# An antibody Fv against a bacterial cupin domain

A glutamate stood out on the target, a bacterial Cupin type-2 domain-containing protein. It followed a proline, a leucine and a histidine in a surface loop, and several heavy-chain residues of the starting antibody Fv converged on it.

Target sequence: MVVHRQAFSSGNLLADLPATPGTDELIQVLASHAGNGVKIERIVSHGHATPLHEWYDQTRHEWVMVVQGEAIIAFDSERDDLHLRAGDYVDIPAHCRHRVAWTLPDTDTVWLAVFY

Starting design: VH: QVQLVESGGGVVRPGRSLRLSCAASGFTFSDYAMNWVRQAPGKGLEWVAYIGTSGGNIYYRDSVKGRFTISRDDSKNTLYLQMNSLRTEDTAVYYCAREPISKNAPAITYTGMDVWGLGTTVTVSS VL: DIVMTQSPLSLSVTPGEPASISCRSSQSLDVKYYGKRLDWYLQKPGHSPQLLIYLASNRFSGVPDRFSGSGSGTEYTLKISRVEAEDVGVYYCMQSADIPYTFGQGTKLEIK

Predicted structure:
Amino acid sequence: MVVHRQAFSSGNLLADLPATPGTDELIQVLASHAGNGVKIERIVSHGHATPLHEWYDQTRHEWVMVVQGEAIIAFDSERDDLHLRAGDYVDIPAHCRHRVAWTLPDTDTVWLAVFY
Amino acid sequence: QVQLVESGGGVVRPGRSLRLSCAASGFTFSDYAMNWVRQAPGKGLEWVAYIGTSGGNIYYRDSVKGRFTISRDDSKNTLYLQMNSLRTEDTAVYYCAREPISKNAPAITYTGMDVWGLGTTVTVSS
Amino acid sequence: DIVMTQSPLSLSVTPGEPASISCRSSQSLDVKYYGKRLDWYLQKPGHSPQLLIYLASNRFSGVPDRFSGSGSGTEYTLKISRVEAEDVGVYYCMQSADIPYTFGQGTKLEIK
């Protein structure tokens, strides 16, 4: 008899942070579903930032919060820069050009990102 | 060994087209923004065009906008400049130059254009 | 477009003596979170340009410590503490603060 069980996973967004910063942000998929589904990621930055003339232009909406640390998001428009601290979030529409202008240089910034 | 090698220059009449190529080797080409910079005979340096990583962020100097197209093929480690409707003032040595950037890098690692090719000569004359 | 103005346009220097080249921009090159977007290049006779100084004051790898850069806002300086014969060529400042990137006119350095 084959028993089918729903698998679950759990964790702590502030656990298992990298001992030393890498050249790139740490990006981990926490949950995803194919097609029109949602993707949920943990992102860990340590002074990482988008280069000045490089912009993200994504096909999905991105809801993202800072769990720990600080970051600044800039937009390719007349909008003011957005300063995010722990607990702050932003919902970035698809194709809204943005970049991460700054993250804390001497400590980890932990993000929770939801692509939908 | 990090290297950039331009090719495709030549002598053409005004209104004609040329396609320049820049072959990259010795580094991960897809991690770098790329620039074309030109130098007319006896003149200074003039920036022409920029293409970002992934080919998405493209900029031109106004005098070439609509006539020149910058592109890249990361699978071939090659940068291109398609030059249409050439004019005598486009006569120059054309350099490709890499701009160190890293997608999602720790801190901005900009260092300017750290590696340049040897240049390829474009002459537009009647 | 940001206009970059170099002075002097020509320098003749006795070997072992200092040299100083200035670069002025039509607007500030201080970019919030991205630094002072001013670089210095040397083009030796018959060669491609080579990077000397980036972000106003950082020496690129392999550049001798007799080269130094300083400045902020709209005014920047490249100094050579003791000029050597190998330093001959044309020096360019370039800004990357805004598109289009723009160069100064160049400063030709010669040995007396």

All structures and changes in binding described here were computed, and none was measured. Binder residues are marked HC (heavy chain) or LC (light chain), and unmarked residues belong to the target. Numbering runs sequentially along each chain and follows no antibody scheme.

## The heavy chain around Glu54 and Asp24

In round 1, predicted affinity with isoleucine in place of HC Ser54 turned out higher. The serine, in CDR-H2, had made no lasting contact. The isoleucine lay against Glu54 and Tyr56 and hydrogen-bonded to Glu54 through its backbone, while HC Thr53 gained a bond to the same glutamate. A larger nonpolar side chain probably covered this patch and steadied the polar contacts beside it. This design became the parent.

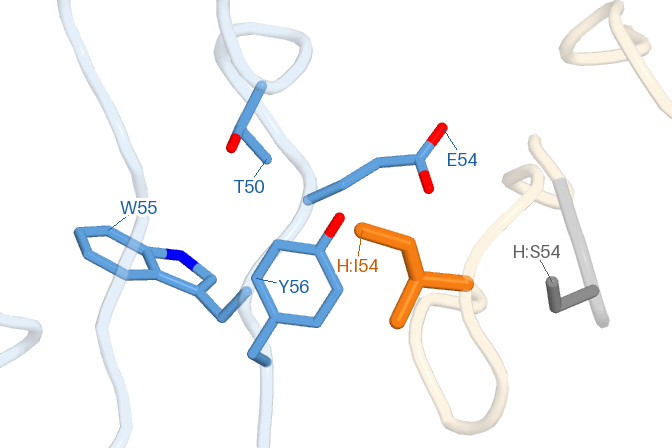
Isoleucine (orange) in place of HC Ser54 (gray), with the old binder laid onto the new pose and target Thr50, Glu54, Trp55 and Tyr56 in blue. Each close-up shows one of several predicted models, with close polar atoms joined by dashes; some don't hold up in repeat predictions, and the text doesn't count them.

Carrying serine in place of HC Asp31, valine in place of HC Ala33 and isoleucine in place of HC Lys103, the round 2 binder was predicted to attach more firmly. In CDR-H1, the aspartate had sat near the like-charged Asp24, whereas the serine hydrogen-bonded to it. The valine reached Pro51, where the alanine had only grazed Glu54. In CDR-H3, the isoleucine gave up the lysine's glancing contacts. Relief of repulsion and added packing were both plausible causes, though neither was isolated. All three mutations were carried forward.

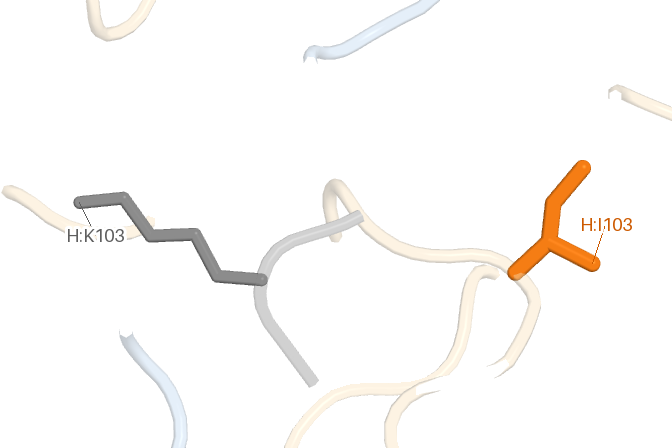
Isoleucine in place of HC Lys103, with the old binder laid onto the new pose and no target residue near enough to draw.

## CDR-L3 at His53, and the heavy-chain loops

When glycine was put in place of LC Ser96 in round 3, binding was expected to persist about unchanged. This CDR-L3 residue bonded to His53 through its backbone, which glycine did too, so the side chain seemed to matter little. The parent was kept.

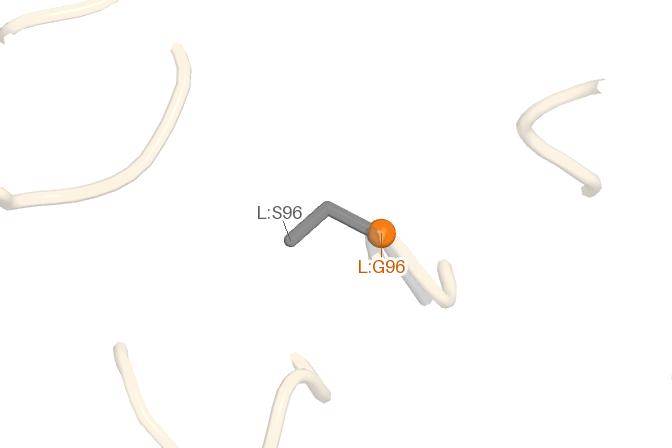
Glycine in place of LC Ser96, with no target residue near enough to draw.

Round 4 introduced valine in place of HC Ile54, leucine in place of HC Ala105, alanine in place of HC Pro106 and glutamate in place of LC Tyr101, and computed affinity fell. The valine preserved the isoleucine's contacts. In CDR-H3, the leucine traded His48 for Pro105 and Asp106, and the new alanine lost the proline's packing against Pro21 and His46. The glutamate scarcely reached His53, on which the tyrosine had rested. Losing either ring could have explained the decline.

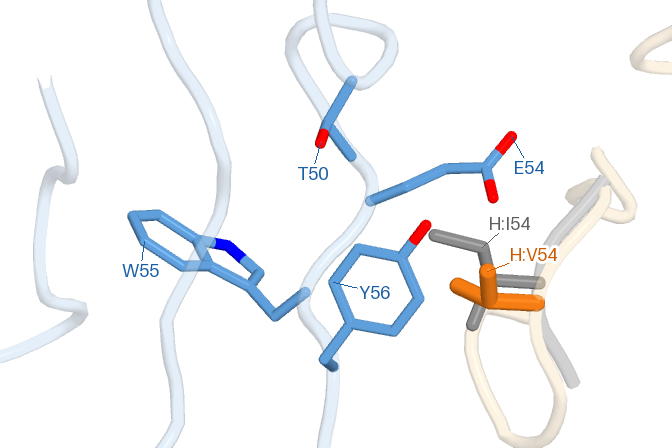
Valine in place of HC Ile54, beside target Thr50, Glu54, Trp55 and Tyr56.

Round 5 put histidine in place of LC Ile99: predicted binding deteriorated relative to the parent. Both side chains lay against His53, so the contacts did not explain the result. A nonpolar neighbour may have suited that ring better than another polar imidazole, which costs more to remove from water.

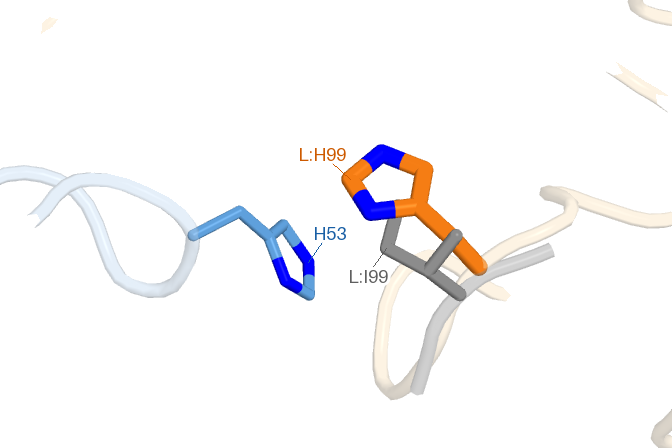
Histidine in place of LC Ile99, beside target His53.

## The target loop from His46 to Trp55

In round 6, leucine in place of HC Val33, arginine in place of HC Thr53, valine in place of HC Ile101 and tryptophan in place of LC Tyr34 weakened predicted binding. Both aliphatic replacements stayed on Pro51. The arginine formed a salt bridge with Asp24 but gave up the threonine's side-chain bond to Glu54. In CDR-L1, tryptophan still touched Leu52 but lost the tyrosine's contact with Ala101 and its bond to the Thr50 backbone. The lost hydrogen bonds may have outweighed the new charge pair.

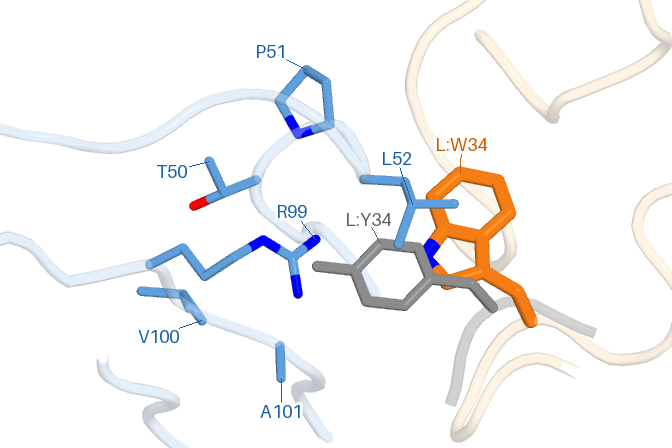
Tryptophan in place of LC Tyr34, among target Thr50, Pro51, Leu52, Arg99 and Ala101.

Round 7 combined histidine in place of HC Tyr50, glutamine in place of HC Asn104, tryptophan in place of HC Pro106 and isoleucine in place of LC Tyr34, and modelled affinity turned out lower. The smaller histidine lost the CDR-H2 tyrosine's packing against His53 and Glu54. Glutamine only brushed Gly47 and Pro105, where asparagine had sat snugly, and isoleucine kept Leu52 but neither Thr50 nor Ala101. The tryptophan added Gly22 to the proline's contacts, apparently too little to compensate.

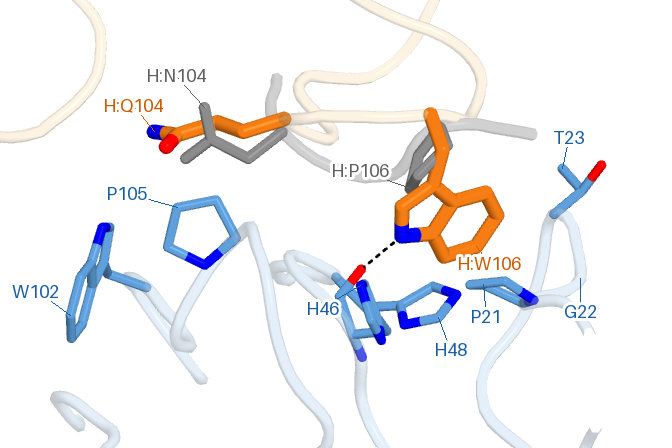
Tryptophan in place of HC Pro106 and glutamine in place of HC Asn104, near target Pro21, Gly22, His46, Trp102 and Pro105.

Carrying lysine in place of HC Gly52, glycine in place of both HC Asn57 and HC Ser102, and lysine in place of HC Pro106, the round 8 binder was predicted to attach far less firmly. No reliable pose emerged, so its contacts could not be read. In the parent, HC Asn57 and HC Ser102 had bonded to the backbones of Trp55 and Ala49, respectively, and HC Gly52 had lain just beside Glu54. Lost bonds, crowding by lysine and looser loops were all possible causes.

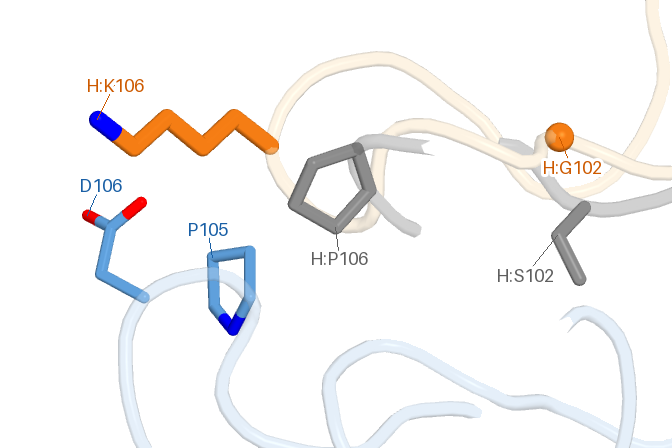
Lysine in place of HC Pro106 and glycine in place of HC Ser102, with the old binder laid onto the new pose and target Pro105 and Asp106 drawn.

When threonine was put in place of HC Asn104 in round 9, binding was expected to stay much the same. Packing against Gly47 and Pro105 gave way to a hydrogen bond with the Gly47 backbone. Nearby contacts also disappeared, including the bond from HC Ser102 to Ala49, which suggested that this part of CDR-H3 could exchange contacts at little cost. The round 2 design remained the parent.

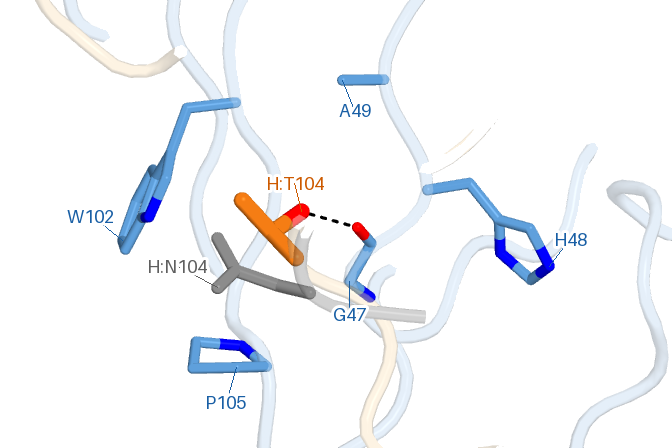
Threonine in place of HC Asn104, near target Gly47, His48, Ala49, Trp102 and Pro105.

With aspartate in place of HC Ser31, glycine in place of both HC Ile54 and HC Asn104, and threonine in place of HC Ser102, computed affinity fell in round 10. The aspartate forfeited the bond to Asp24. Glycine at HC position 54 let go of Glu54 and Tyr56, and HC Thr53 lost its bonds to Glu54, although HC Tyr50 and HC Asn57 gained their own. In CDR-H3, the threonine traded Ala49 for Thr23, and the glycine made only faint contact. The result fitted the reading of rounds 1 and 2 without singling out a mutation.

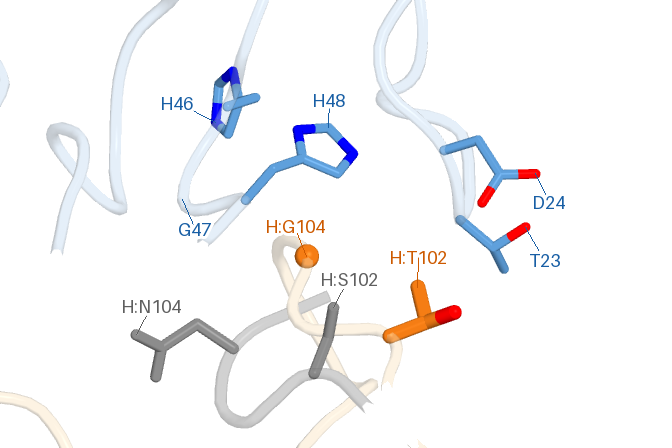
Glycine in place of HC Asn104 and threonine in place of HC Ser102, with the old binder laid onto the new pose, near target Thr23, Asp24, His46, Gly47 and His48.

Round 11 put tyrosine in place of HC Pro106, methionine in place of LC Tyr34 and leucine in place of LC Asp98: predicted binding deteriorated against the parent. The new tyrosine kept the proline's contacts with Pro21 and His46, and the leucine, like the aspartate, merely skimmed His53. Methionine retained Leu52 but lost Ala101 and, having no hydroxyl, the Thr50 bond. That was a likely contributor, though heavy-chain packing against Pro51 and Glu54 also diminished.

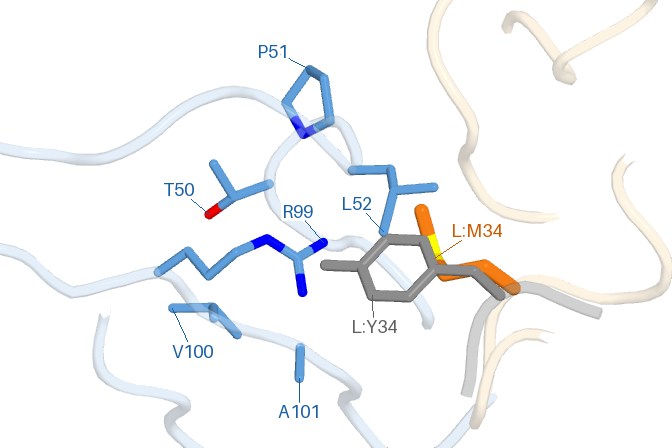
Methionine in place of LC Tyr34, among target Thr50, Pro51, Leu52, Arg99 and Ala101.

## CDR-H3 along Gly47 to Pro51, and CDR-L1 at Leu52

In round 12, arginine in place of HC Ile103, proline in place of HC Ala107, serine in place of HC Tyr110 and valine in place of HC Thr111 improved predicted binding. The arginine and valine, like their predecessors, made no stable contact. The proline rested on Ala49, whereas the alanine had faced Gly22 and Thr23, and the serine reached Pro51, which the tyrosine had not. HC Ile101 shifted from Pro51 to Thr23, and HC Ile108 gained packing and a backbone-to-backbone bond with Gly47. CDR-H3 appeared to have reseated, perhaps helped by proline's rigidity and serine's small size. All four mutations passed into the new parent.

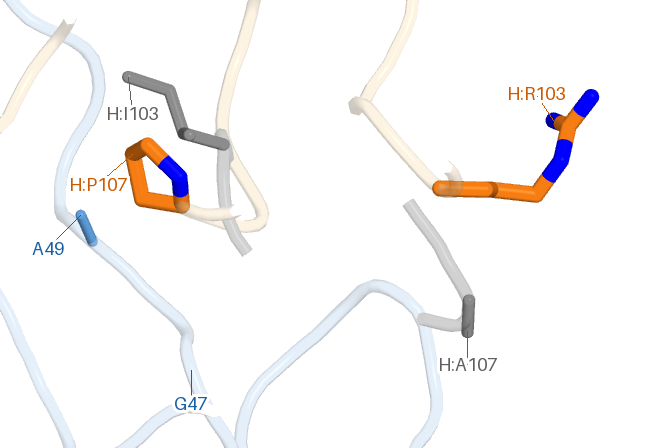
Proline in place of HC Ala107 and arginine in place of HC Ile103, with the old binder laid onto the new pose and target Gly47 and Ala49 drawn.

In round 13, predicted affinity with methionine in place of LC Arg37 turned out lower. Both residues lay against Leu52, and the differences appeared in CDR-H3: HC Ile108 lost its hold on Gly47, and HC Ile101 returned to Pro51. The CDR-L1 arginine may therefore have supported the neighbouring loop's arrangement. The mutation was dropped.

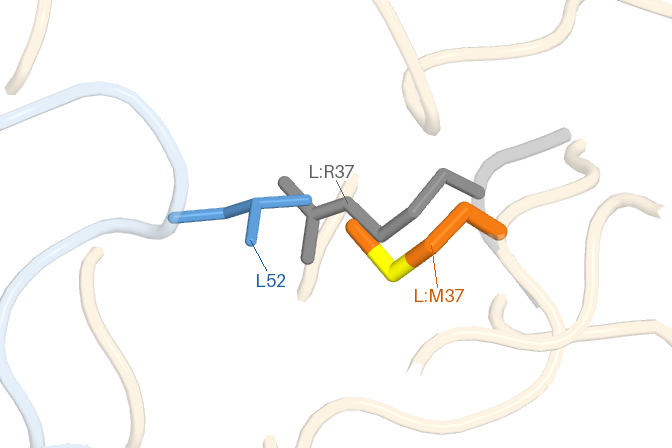
Methionine in place of LC Arg37, beside target Leu52.

Carrying lysine in place of each of HC Ile108, LC Tyr34 and LC Asp98, plus tyrosine in place of LC Val31, the round 14 binder was predicted to attach far less firmly. HC Lys108 still lay along Gly47 and His48 but lost the backbone bonds to Gly47 and Ala49. LC Lys34 lost the Thr50 bond and hardly reached Ala49, Leu52 or Ala101. LC Tyr31 kept the Leu52 contact, and LC Lys98 stayed at the fringe of His53. Placing charges at closely packed positions probably compounded the loss of hydrogen bonds.

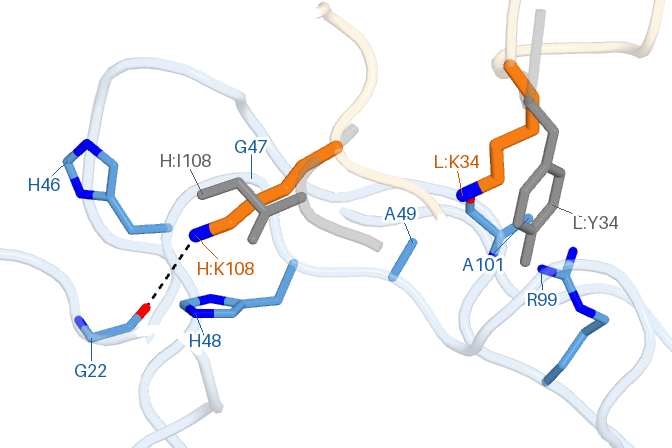
Lysine in place of both HC Ile108 and LC Tyr34, near target Gly47, His48, Ala49, Arg99 and Ala101.

## The whole interface

The best design came from round 12 and included the mutations of rounds 1 and 2, with arginine superseding isoleucine at HC position 103. Its predicted binding was far better than the starting design's, and its interface was modelled with confidence.

Final design: VH: QVQLVESGGGVVRPGRSLRLSCAASGFTFSSYVMNWVRQAPGKGLEWVAYIGTIGGNIYYRDSVKGRFTISRDDSKNTLYLQMNSLRTEDTAVYYCAREPISRNAPPITSVGMDVWGLGTTVTVSS VL: DIVMTQSPLSLSVTPGEPASISCRSSQSLDVKYYGKRLDWYLQKPGHSPQLLIYLASNRFSGVPDRFSGSGSGTEYTLKISRVEAEDVGVYYCMQSADIPYTFGQGTKLEIK

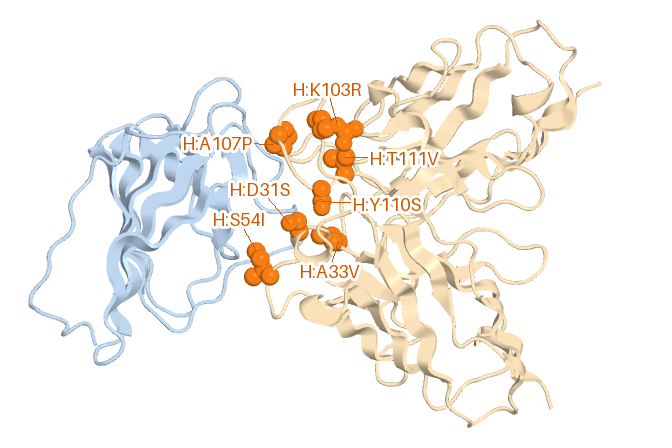
The final complex, with the target pale blue, the binder pale orange and the side chains that differ from the start as orange spheres.

Around Glu54, the predictions favored a branched nonpolar residue at HC position 54, the only gain traced to a single mutation, alongside aromatic HC Tyr50 and hydrogen-bonding HC Thr53 and HC Asn57. In combination, they favored a small neutral hydrogen-bond donor at HC position 31 facing Asp24 and valine at HC position 33 against Pro51. They also preferred a CDR-H3 with HC Pro107 and HC Ser110, in which HC Ile108 paired with the backbone of Gly47 and Ala49.

On the light chain, the predictions favored nonpolar LC Ile99 and aromatic LC Tyr101 around His53, LC Arg37 beside Leu52, and LC Tyr34, which both packed and bonded to Thr50. Every design replacing LC Tyr34 fared worse, though each carried other mutations too, and the same held for HC Pro106. They argued directly against histidine at LC position 99 and methionine at LC position 37. Less directly, they argued against an acid near Asp24, glycine at the contact positions of CDR-H2 and lysine at closely packed sites.